# Side-chain swaps in a nanobody modelled against a ribonuclease P protein

The target was the ribonuclease P protein component from Methylococcaceae.

Target sequence: MRQHRFTRSDRLLNARDYSNVFANASRASNRYFTILRRSNGLAHPRLGLVVAKKNIKKAVQRNRVKRAIRESFRLNKPALPKQDFVVLVKASAADADSKMLRIAWEKLAIHGEKCATY

Starting nanobody, numbered sequentially like the target: QVQLQESGGGLVQAGGSLRLSCAASRSLSDDYLLNWYRQPPGMQRELVATILLGDKIFYADSVKGRFTISRDRARNTVYLQMNSLKPEDTGVYYCNAMDIRGRGPPVPQYWGQGTQVTVSS

Here is the predicted structure of the unmutated complex.
């Protein structure tokens, strides 16, 4: 199976998908991201990325951040819990390199409970 | 400690328009997710529209192209412009704000009391 692909089934696509997370989300934050997450009933995790233009004004930078997180999600699917993730990208992410973004996302998504207990 | 108050509901003929308003008791930062929900008669509450991080907007498929969510930061108000109304749009409409800046579950949410919208055929 090609479990490392990022396809339409890996994405939160519509208002209902987002509403399901919002109804009872767990929340964690670091310098670059806020993640809202909720267990789904699926065999795999799903991802919704929110990269607001007011936070990252240049389209090339927004696309770079999206690509970094999507690629990490694709490669790490087996390690991710079977949850829906809404990832809210902060302005500070605009100047972080792709490696720092990947590490920061993975720390929250895989070890989010520890980060949320400060 | 945010209080939300909806207004603008009422009875309208199919094909008509209404504008719902949601006044917040204080200024809301862009770290709030701002939502409109509705509860049709005998059904569960459903998301109608959301503003994520001030810029990204999602609509339920049933209202796309007919409804518009917006906000006026100076007036601390969220709006739902509803055009081309159908009997299926009948229900109680609720304003909702989610505070995403904090930590830990659950995410704090604030709800208005709701406003009735009735669309007659």

All structures and binding effects here were predicted by a model, and experiments might show otherwise.

(1) The first design placed valine at the binder's Asn35 in CDR1 and tyrosine at Asp55 in CDR2. It was far inferior by the score to the starting nanobody, which remained the current lead. Asn35 had only grazed the target's Phe22, and Asp55 its loop of Ala52, Lys53 and Lys54. Removing an acid near lysines may have been costly, but the new complex could not be placed reliably.

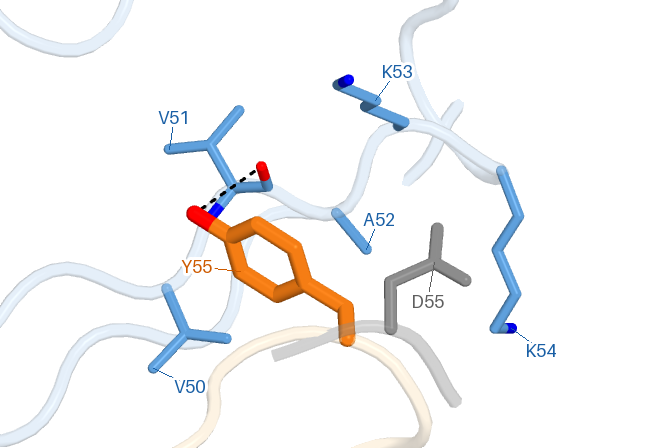
Tyrosine in place of Asp55 near target Ala52, Lys53 and Lys54, with the old side chain gray, the new one orange and target residues blue. Only one of the repeated predictions is pictured each time, with dashes for its possible hydrogen bonds; the text goes by what most predictions agree on, which may be fewer bonds.

(2) Tyrosine in place of Leu33 in CDR1, with proline in place of Ile100 in CDR3, was predicted to destabilize the complex severely. Leu33 had rested against the target's helical Phe22, and Ile100 against its strand residues Leu36 and Leu88. No dependable binding mode emerged. Tyrosine adds bulk and proline restricts the backbone, so either could have disturbed this hydrophobic patch.

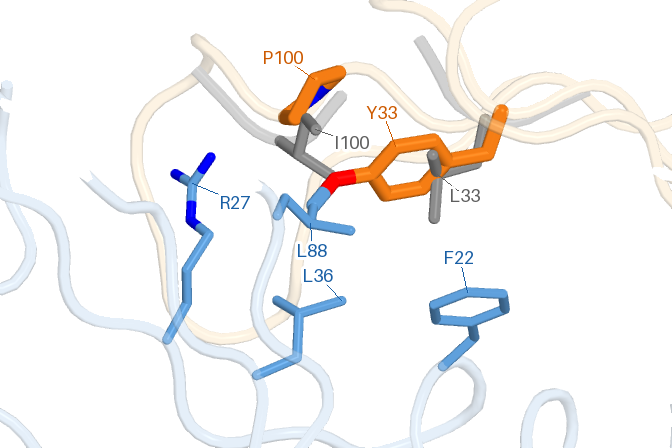
Proline at 100 and tyrosine at 33, with target Phe22, Arg27, Leu36 and Leu88.

(3) This design combined tryptophan in place of Asn35, leucine in place of both Ile100 and Pro105, and alanine in place of Gly104. The modelled interaction got weaker. Trp35 reached the target's Ser19 and Phe22, while both leucines settled against its Arg27, giving up the old contacts with Leu36, Leu88 and Ser26. Leu100 gained a backbone hydrogen bond to Arg27, but binder positions 103 and 104 lost theirs, suggesting that a rearranged CDR3 offset the new packing.

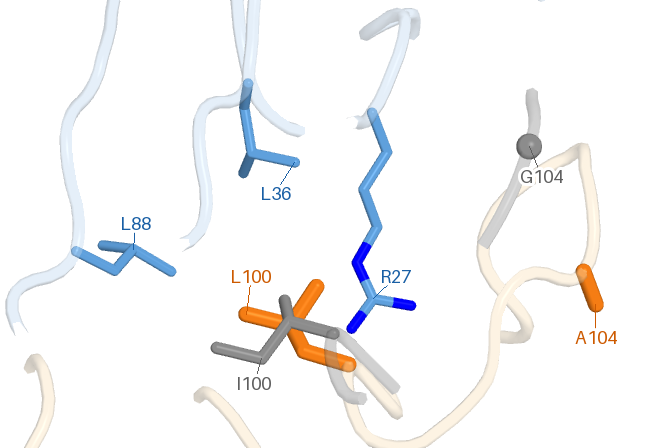
Leucine at 100 and alanine at 104, with target Arg27, Leu36 and Leu88.

(4) Isoleucine in place of Leu52 in CDR2, asparagine in place of Asp99, and tyrosine in place of both Gly102 and Pro105 were together computed to be highly unfavorable. Leu52 had lain against the target's Tyr18, Phe22 and Val50. The backbones of Asp99 and Gly102 had bonded to target Arg27, and Pro105 had touched Ser26. Large rings may have distorted CDR3, although the structure was too uncertain to tell.

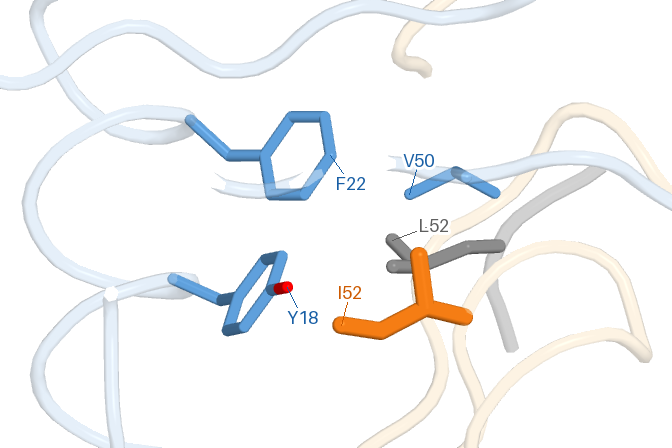
Isoleucine in place of Leu52, with target Tyr18, Phe22 and Val50.

(5) Methionine in place of Arg101 in CDR3, the only swap in this design, was inferior by the score. Arginine had brushed the target's Arg27, and methionine was similarly loose against Arg27, Thr34 and Leu88. Elsewhere, the binder lost the salt bridge from Asp30 to Lys54, the backbone bond from Asp99 to Arg27, and the packing of Ile100 on Leu36. The cost in this setting therefore seemed indirect.

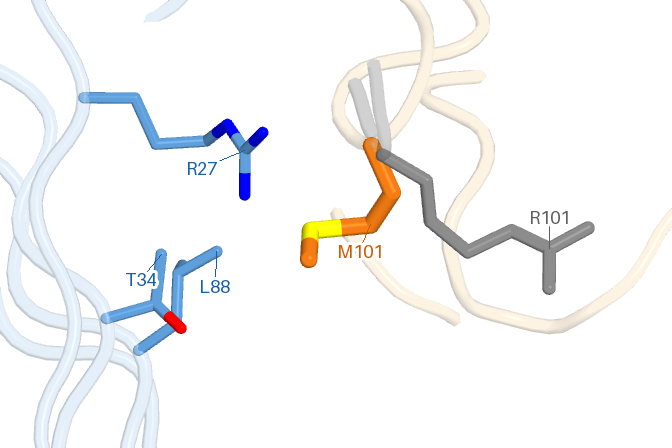
Methionine in place of Arg101 near target Arg27, Thr34 and Leu88, with the old binder laid onto the new pose.

(6) With tryptophan in place of Phe58 in CDR2, glutamate in place of Gly102, serine in place of Arg103 and asparagine in place of Gly104, the modelled interaction got much weaker. Phe58 had covered the target's helical Ala15 and Tyr18, and the other three had offered backbone bonds to its Arg27. The model found no convincing arrangement. Glycine permits unusual backbone angles, which those bonds may have needed.

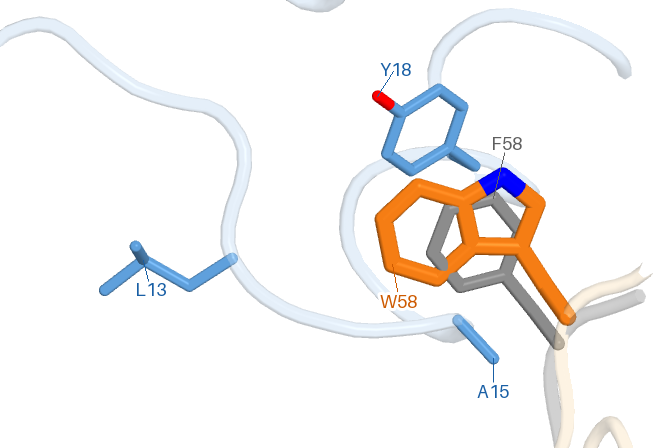
Tryptophan in place of Phe58, with target Leu13, Ala15 and Tyr18.

(7) Arginine went in place of both Leu52 and Tyr59, isoleucine in place of Leu53, and alanine in place of Gly102. The set was predicted to destabilize the complex greatly. Leu53 had met the target's Leu88, Tyr59 had skimmed its Ala15, and Gly102 had bonded to its Arg27. Without a trustworthy structure the cause remained open, but a charge at 52 seemed poorly suited to target Tyr18, Phe22 and Val50.

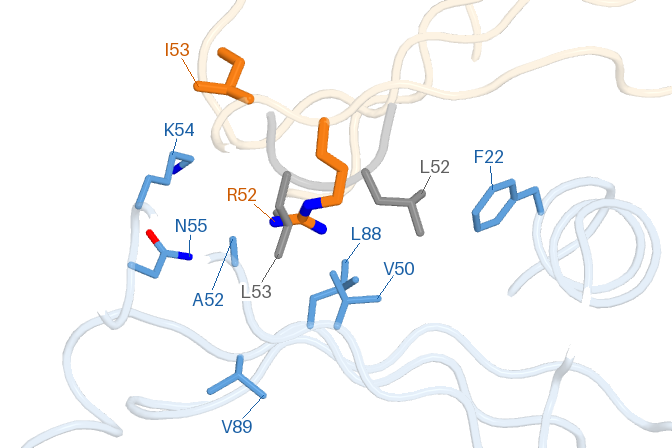
Arginine at 52 and isoleucine at 53 near target Phe22, Val50 and Leu88, with the variant laid onto the earlier design's pose.

(8) A design with glycine in place of Leu33, isoleucine in place of Leu52, and alanine in place of both Gly104 and Val107 proved far inferior by the score. Its position on the target was unresolved. The swaps reshaped side chains facing target Phe22, altered a residue bonded to Arg27, and shortened the valine that had leaned on Ala25 and Arg27. Their separate effects could not be distinguished.

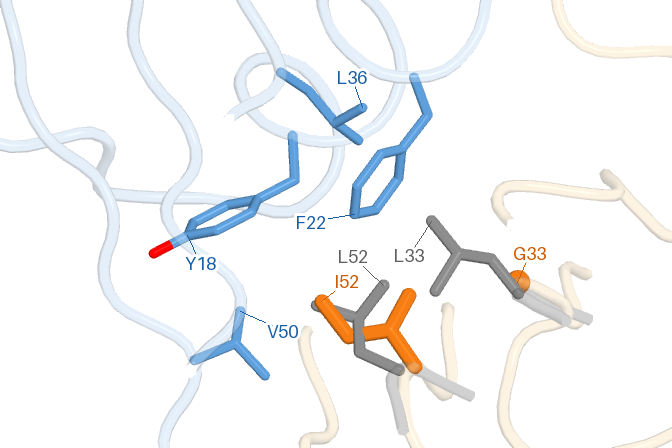
Isoleucine at 52 and glycine at 33, with target Tyr18, Phe22, Leu36 and Val50.

(9) Glutamate in place of Asp99 and glycine in place of Pro108, both in CDR3, were computed to be strongly unfavorable. Asp99 had engaged the target's Arg27 through its backbone, and Pro108 had scarcely reached that residue. These contacts explained little, and no reliable complex was obtained. Lengthening the acid or removing the rigid proline might have changed the loop's shape.

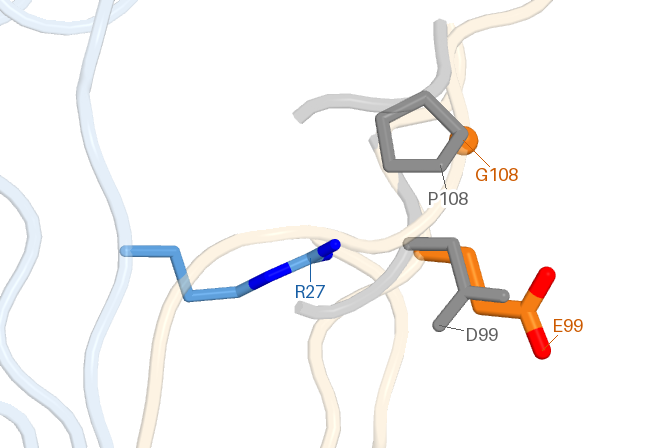
Glutamate at 99 and glycine at 108 near target Arg27, with the variant laid onto the earlier design's pose.

(10) The modelled interaction got weaker with alanine in place of Met98 in CDR3. Methionine had pressed against the target's Phe22, whereas alanine made no lasting contact. The binder's Ile100 also left Leu36, its Val107 left Arg27, and its Gln109 lost a hydrogen bond to the Phe22 backbone. The long, nonpolar side chain apparently both covered the ring and supported the surrounding loop.

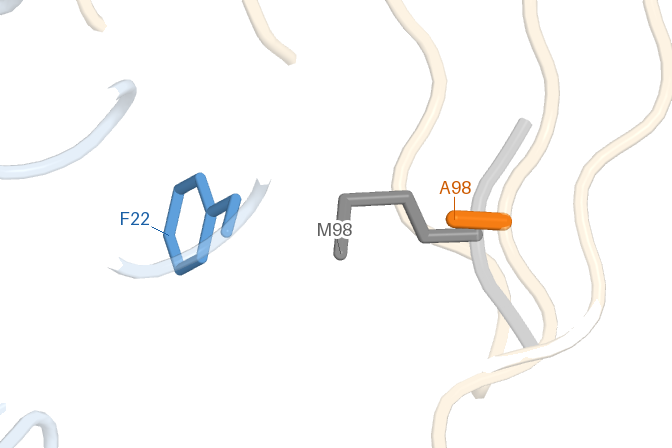
Alanine in place of Met98, with target Phe22.

(11) Arginine in place of Asn35, methionine in place of Ile100, lysine in place of Arg103 and isoleucine in place of Pro105 were predicted to destabilize the complex markedly. The original residues had lain, respectively, near the target's Phe22, against Leu36 and Leu88, at Arg27, and against Ser26. The new contacts could not be established. Like the other designs altering Asn35, this one changed too much to isolate that position.

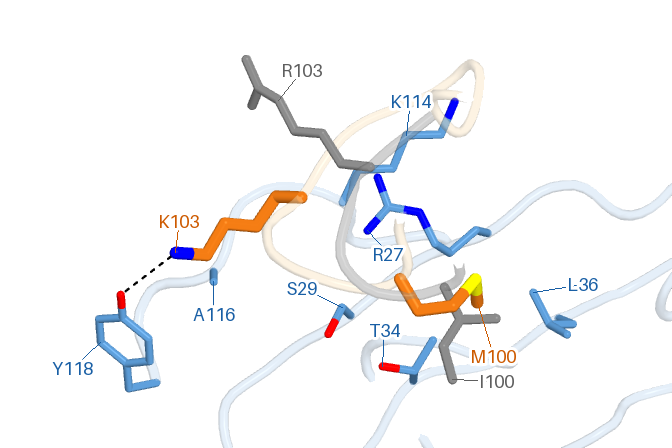
Methionine at 100 and lysine at 103, with target residues including Arg27, Thr34 and Leu36.

(12) Histidine in place of Gln109 in CDR3 was superior by the score, and this design replaced the starting nanobody as the current lead. Histidine kept glutamine's hydrogen bond to the backbone of target Phe22 and added packing against that residue. Nearby, the binder's Val107 formed a main-chain bond with Ala25, and its Pro108 closed onto Arg27. A ring capable of both bonding and packing probably helped seat this end of the loop.

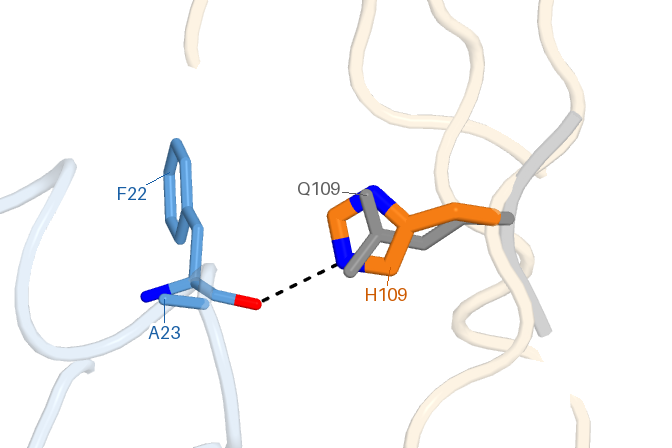
Histidine in place of Gln109, with target Phe22 and Ala23.

(13) Arginine in place of Tyr59, together with alanine in place of Pro108, was far inferior by the score to the current lead. Position 59 stayed only marginally in touch with the target's Ala15, but alanine lost proline's packing on Arg27. The binder's Leu33, Ile100 and Pro105 also parted from Leu88, Leu36 and Ser26, respectively, although its Leu53 gained Ala52. A role for proline in bracing CDR3 would fit both designs that removed it, though neither did so alone.

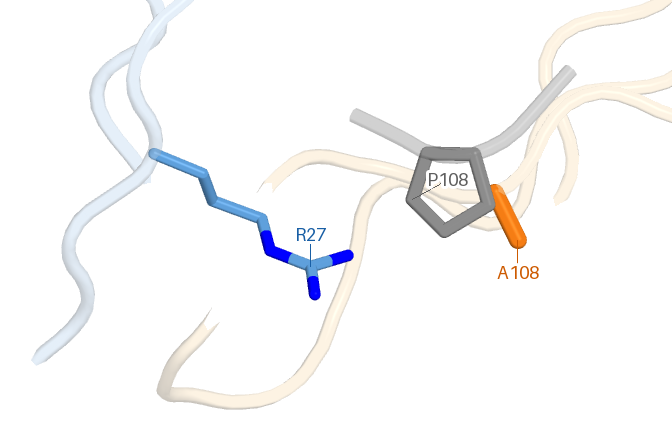
Alanine in place of Pro108, with target Arg27.

(14) Serine in place of Asp99 was computed to be unfavorable. The backbone hydrogen bond to target Arg27 survived, so the contacts did not explain the decline. Aspartate may have offered electrostatic attraction to this basic target while also shaping the loop, a combination that serine, asparagine and the longer glutamate might each fail to reproduce.

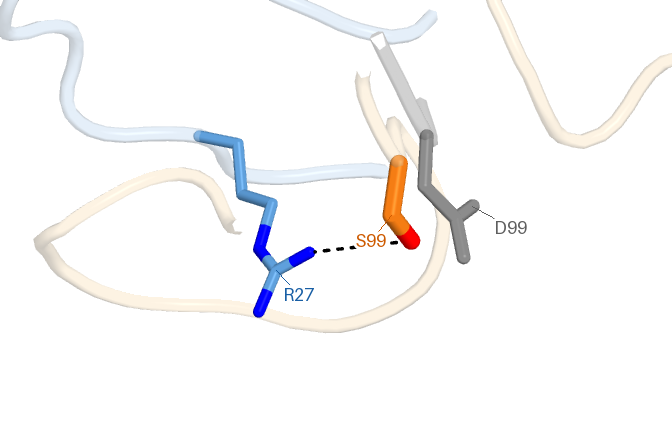
Serine in place of Asp99, with target Arg27.

(15) This design had valine in place of Leu52, glutamine in place of Gly54, and glutamate in place of both Gly102 and Arg103. The modelled interaction got considerably weaker. Valine retained the target's Phe22 and Val50, and glutamine gained packing on Lys54. Both glutamates only skirted target Arg27, much like their predecessors in the current lead. The binder's Gly104 and Pro108 lost their hold on Arg27, and its Leu33 left Leu88. Added negative charge was evidently not enough.

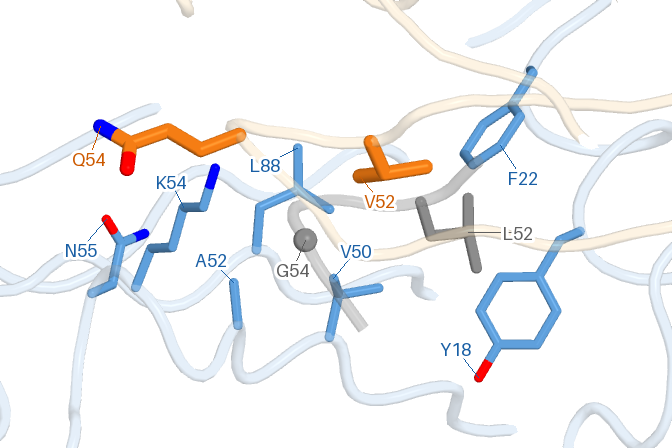
Valine at 52 and glutamine at 54, with target residues including Phe22, Val50 and Lys54.

(16) Isoleucine in place of Leu52, leucine in place of both Phe58 and Ile100, and methionine in place of Arg101 were predicted to stabilize the complex, and all were carried into the current lead. Ile52 added the target's Tyr18 to Phe22 and Val50, while Leu58 reached Ala15 as well as Tyr18. Position 100 kept target Leu36 and traded Thr34 for Leu88, and position 101 remained peripheral. The binder's Leu53 and Lys56 gained packing, though its Gly104 lost a bond to Arg27. A better collective hydrophobic fit seemed likely, since Met101 alone had been detrimental.

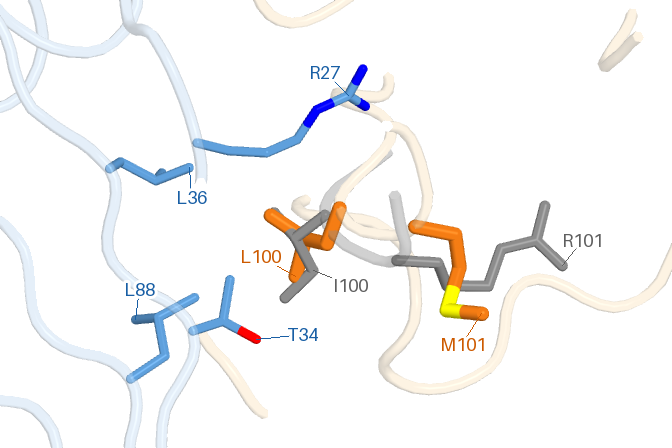
Leucine at 100 and methionine at 101, with target Arg27, Thr34, Leu36 and Leu88.

(17) Alanine in place of Leu33, with arginine in place of Pro106 in CDR3, was superior by the score, and both swaps were kept. Alanine still touched the target's Phe22 but no longer Leu88. Proline had hardly met the target, whereas Arg106 formed a backbone hydrogen bond to Arg27, perhaps helped by release from proline's ring constraint. The salt bridge to target Lys54 passed from the binder's Asp30 to Asp31, and framework Tyr37 bonded to Ser19. The binder's Thr50 and Leu53 lost contact with Phe22 and Ala52, respectively. Neither swap could be credited alone.

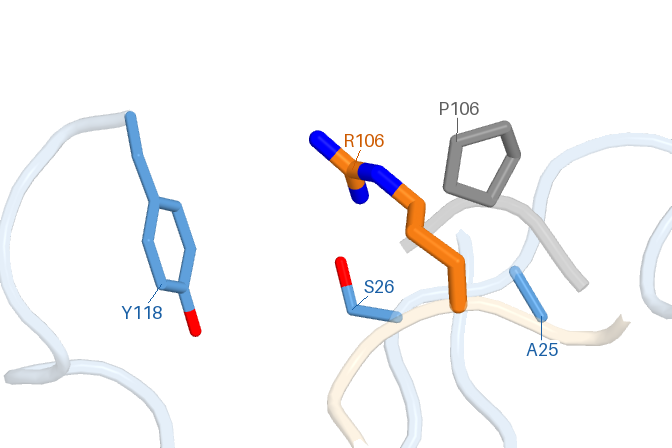
Arginine in place of Pro106 near target Ala25, Ser26 and Tyr118, with the old binder laid onto the new pose.

The best design overall carried Ala33, Ile52, Leu58, Leu100, Met101, Arg106 and His109. It was far superior by the score to the starting nanobody, and its interface was predicted with confidence.

Final sequence: QVQLQESGGGLVQAGGSLRLSCAASRSLSDDYALNWYRQPPGMQRELVATIILGDKILYADSVKGRFTISRDRARNTVYLQMNSLKPEDTGVYYCNAMDLMGRGPRVPHYWGQGTQVTVSS

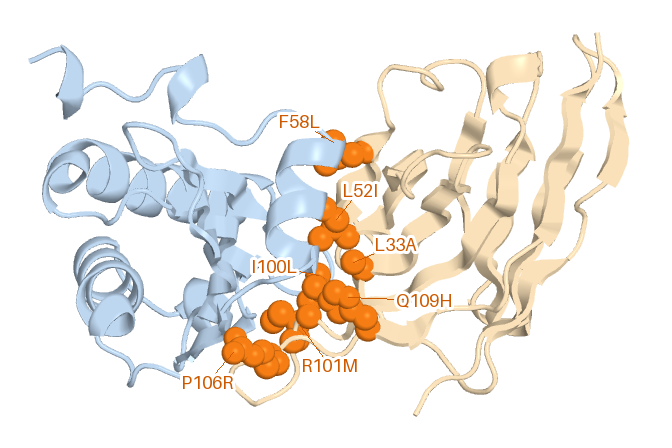
The whole final complex, with the target pale blue, the binder pale orange and side chains that differ from the start as orange spheres.

The predictions favored nonpolar cover for the target's helix and neighboring strands. Target Phe22 was central, met by the binder's Ala33, Ile52, Met98 and Leu100. Aliphatic residues at binder positions 47, 52, 53 and 58 covered Ala15, Tyr18, Val50 and Leu88, with Met101 also reaching Leu88. Single swaps supported a long hydrophobic side chain at 98, aspartate at 99, and a hydrogen-bonding ring at 109.

The predictions also favored a CDR3 that presented its backbone to target Arg27, with glycines retained at 102 and 104 and proline at 108, and an acidic CDR1 residue near target Lys54. They argued against shortening Met98 or replacing Asp99. More tentatively, because these swaps came only in groups, they discouraged charge at 52, large side chains at 35, and replacing Pro105, Pro108 or the CDR3 glycines.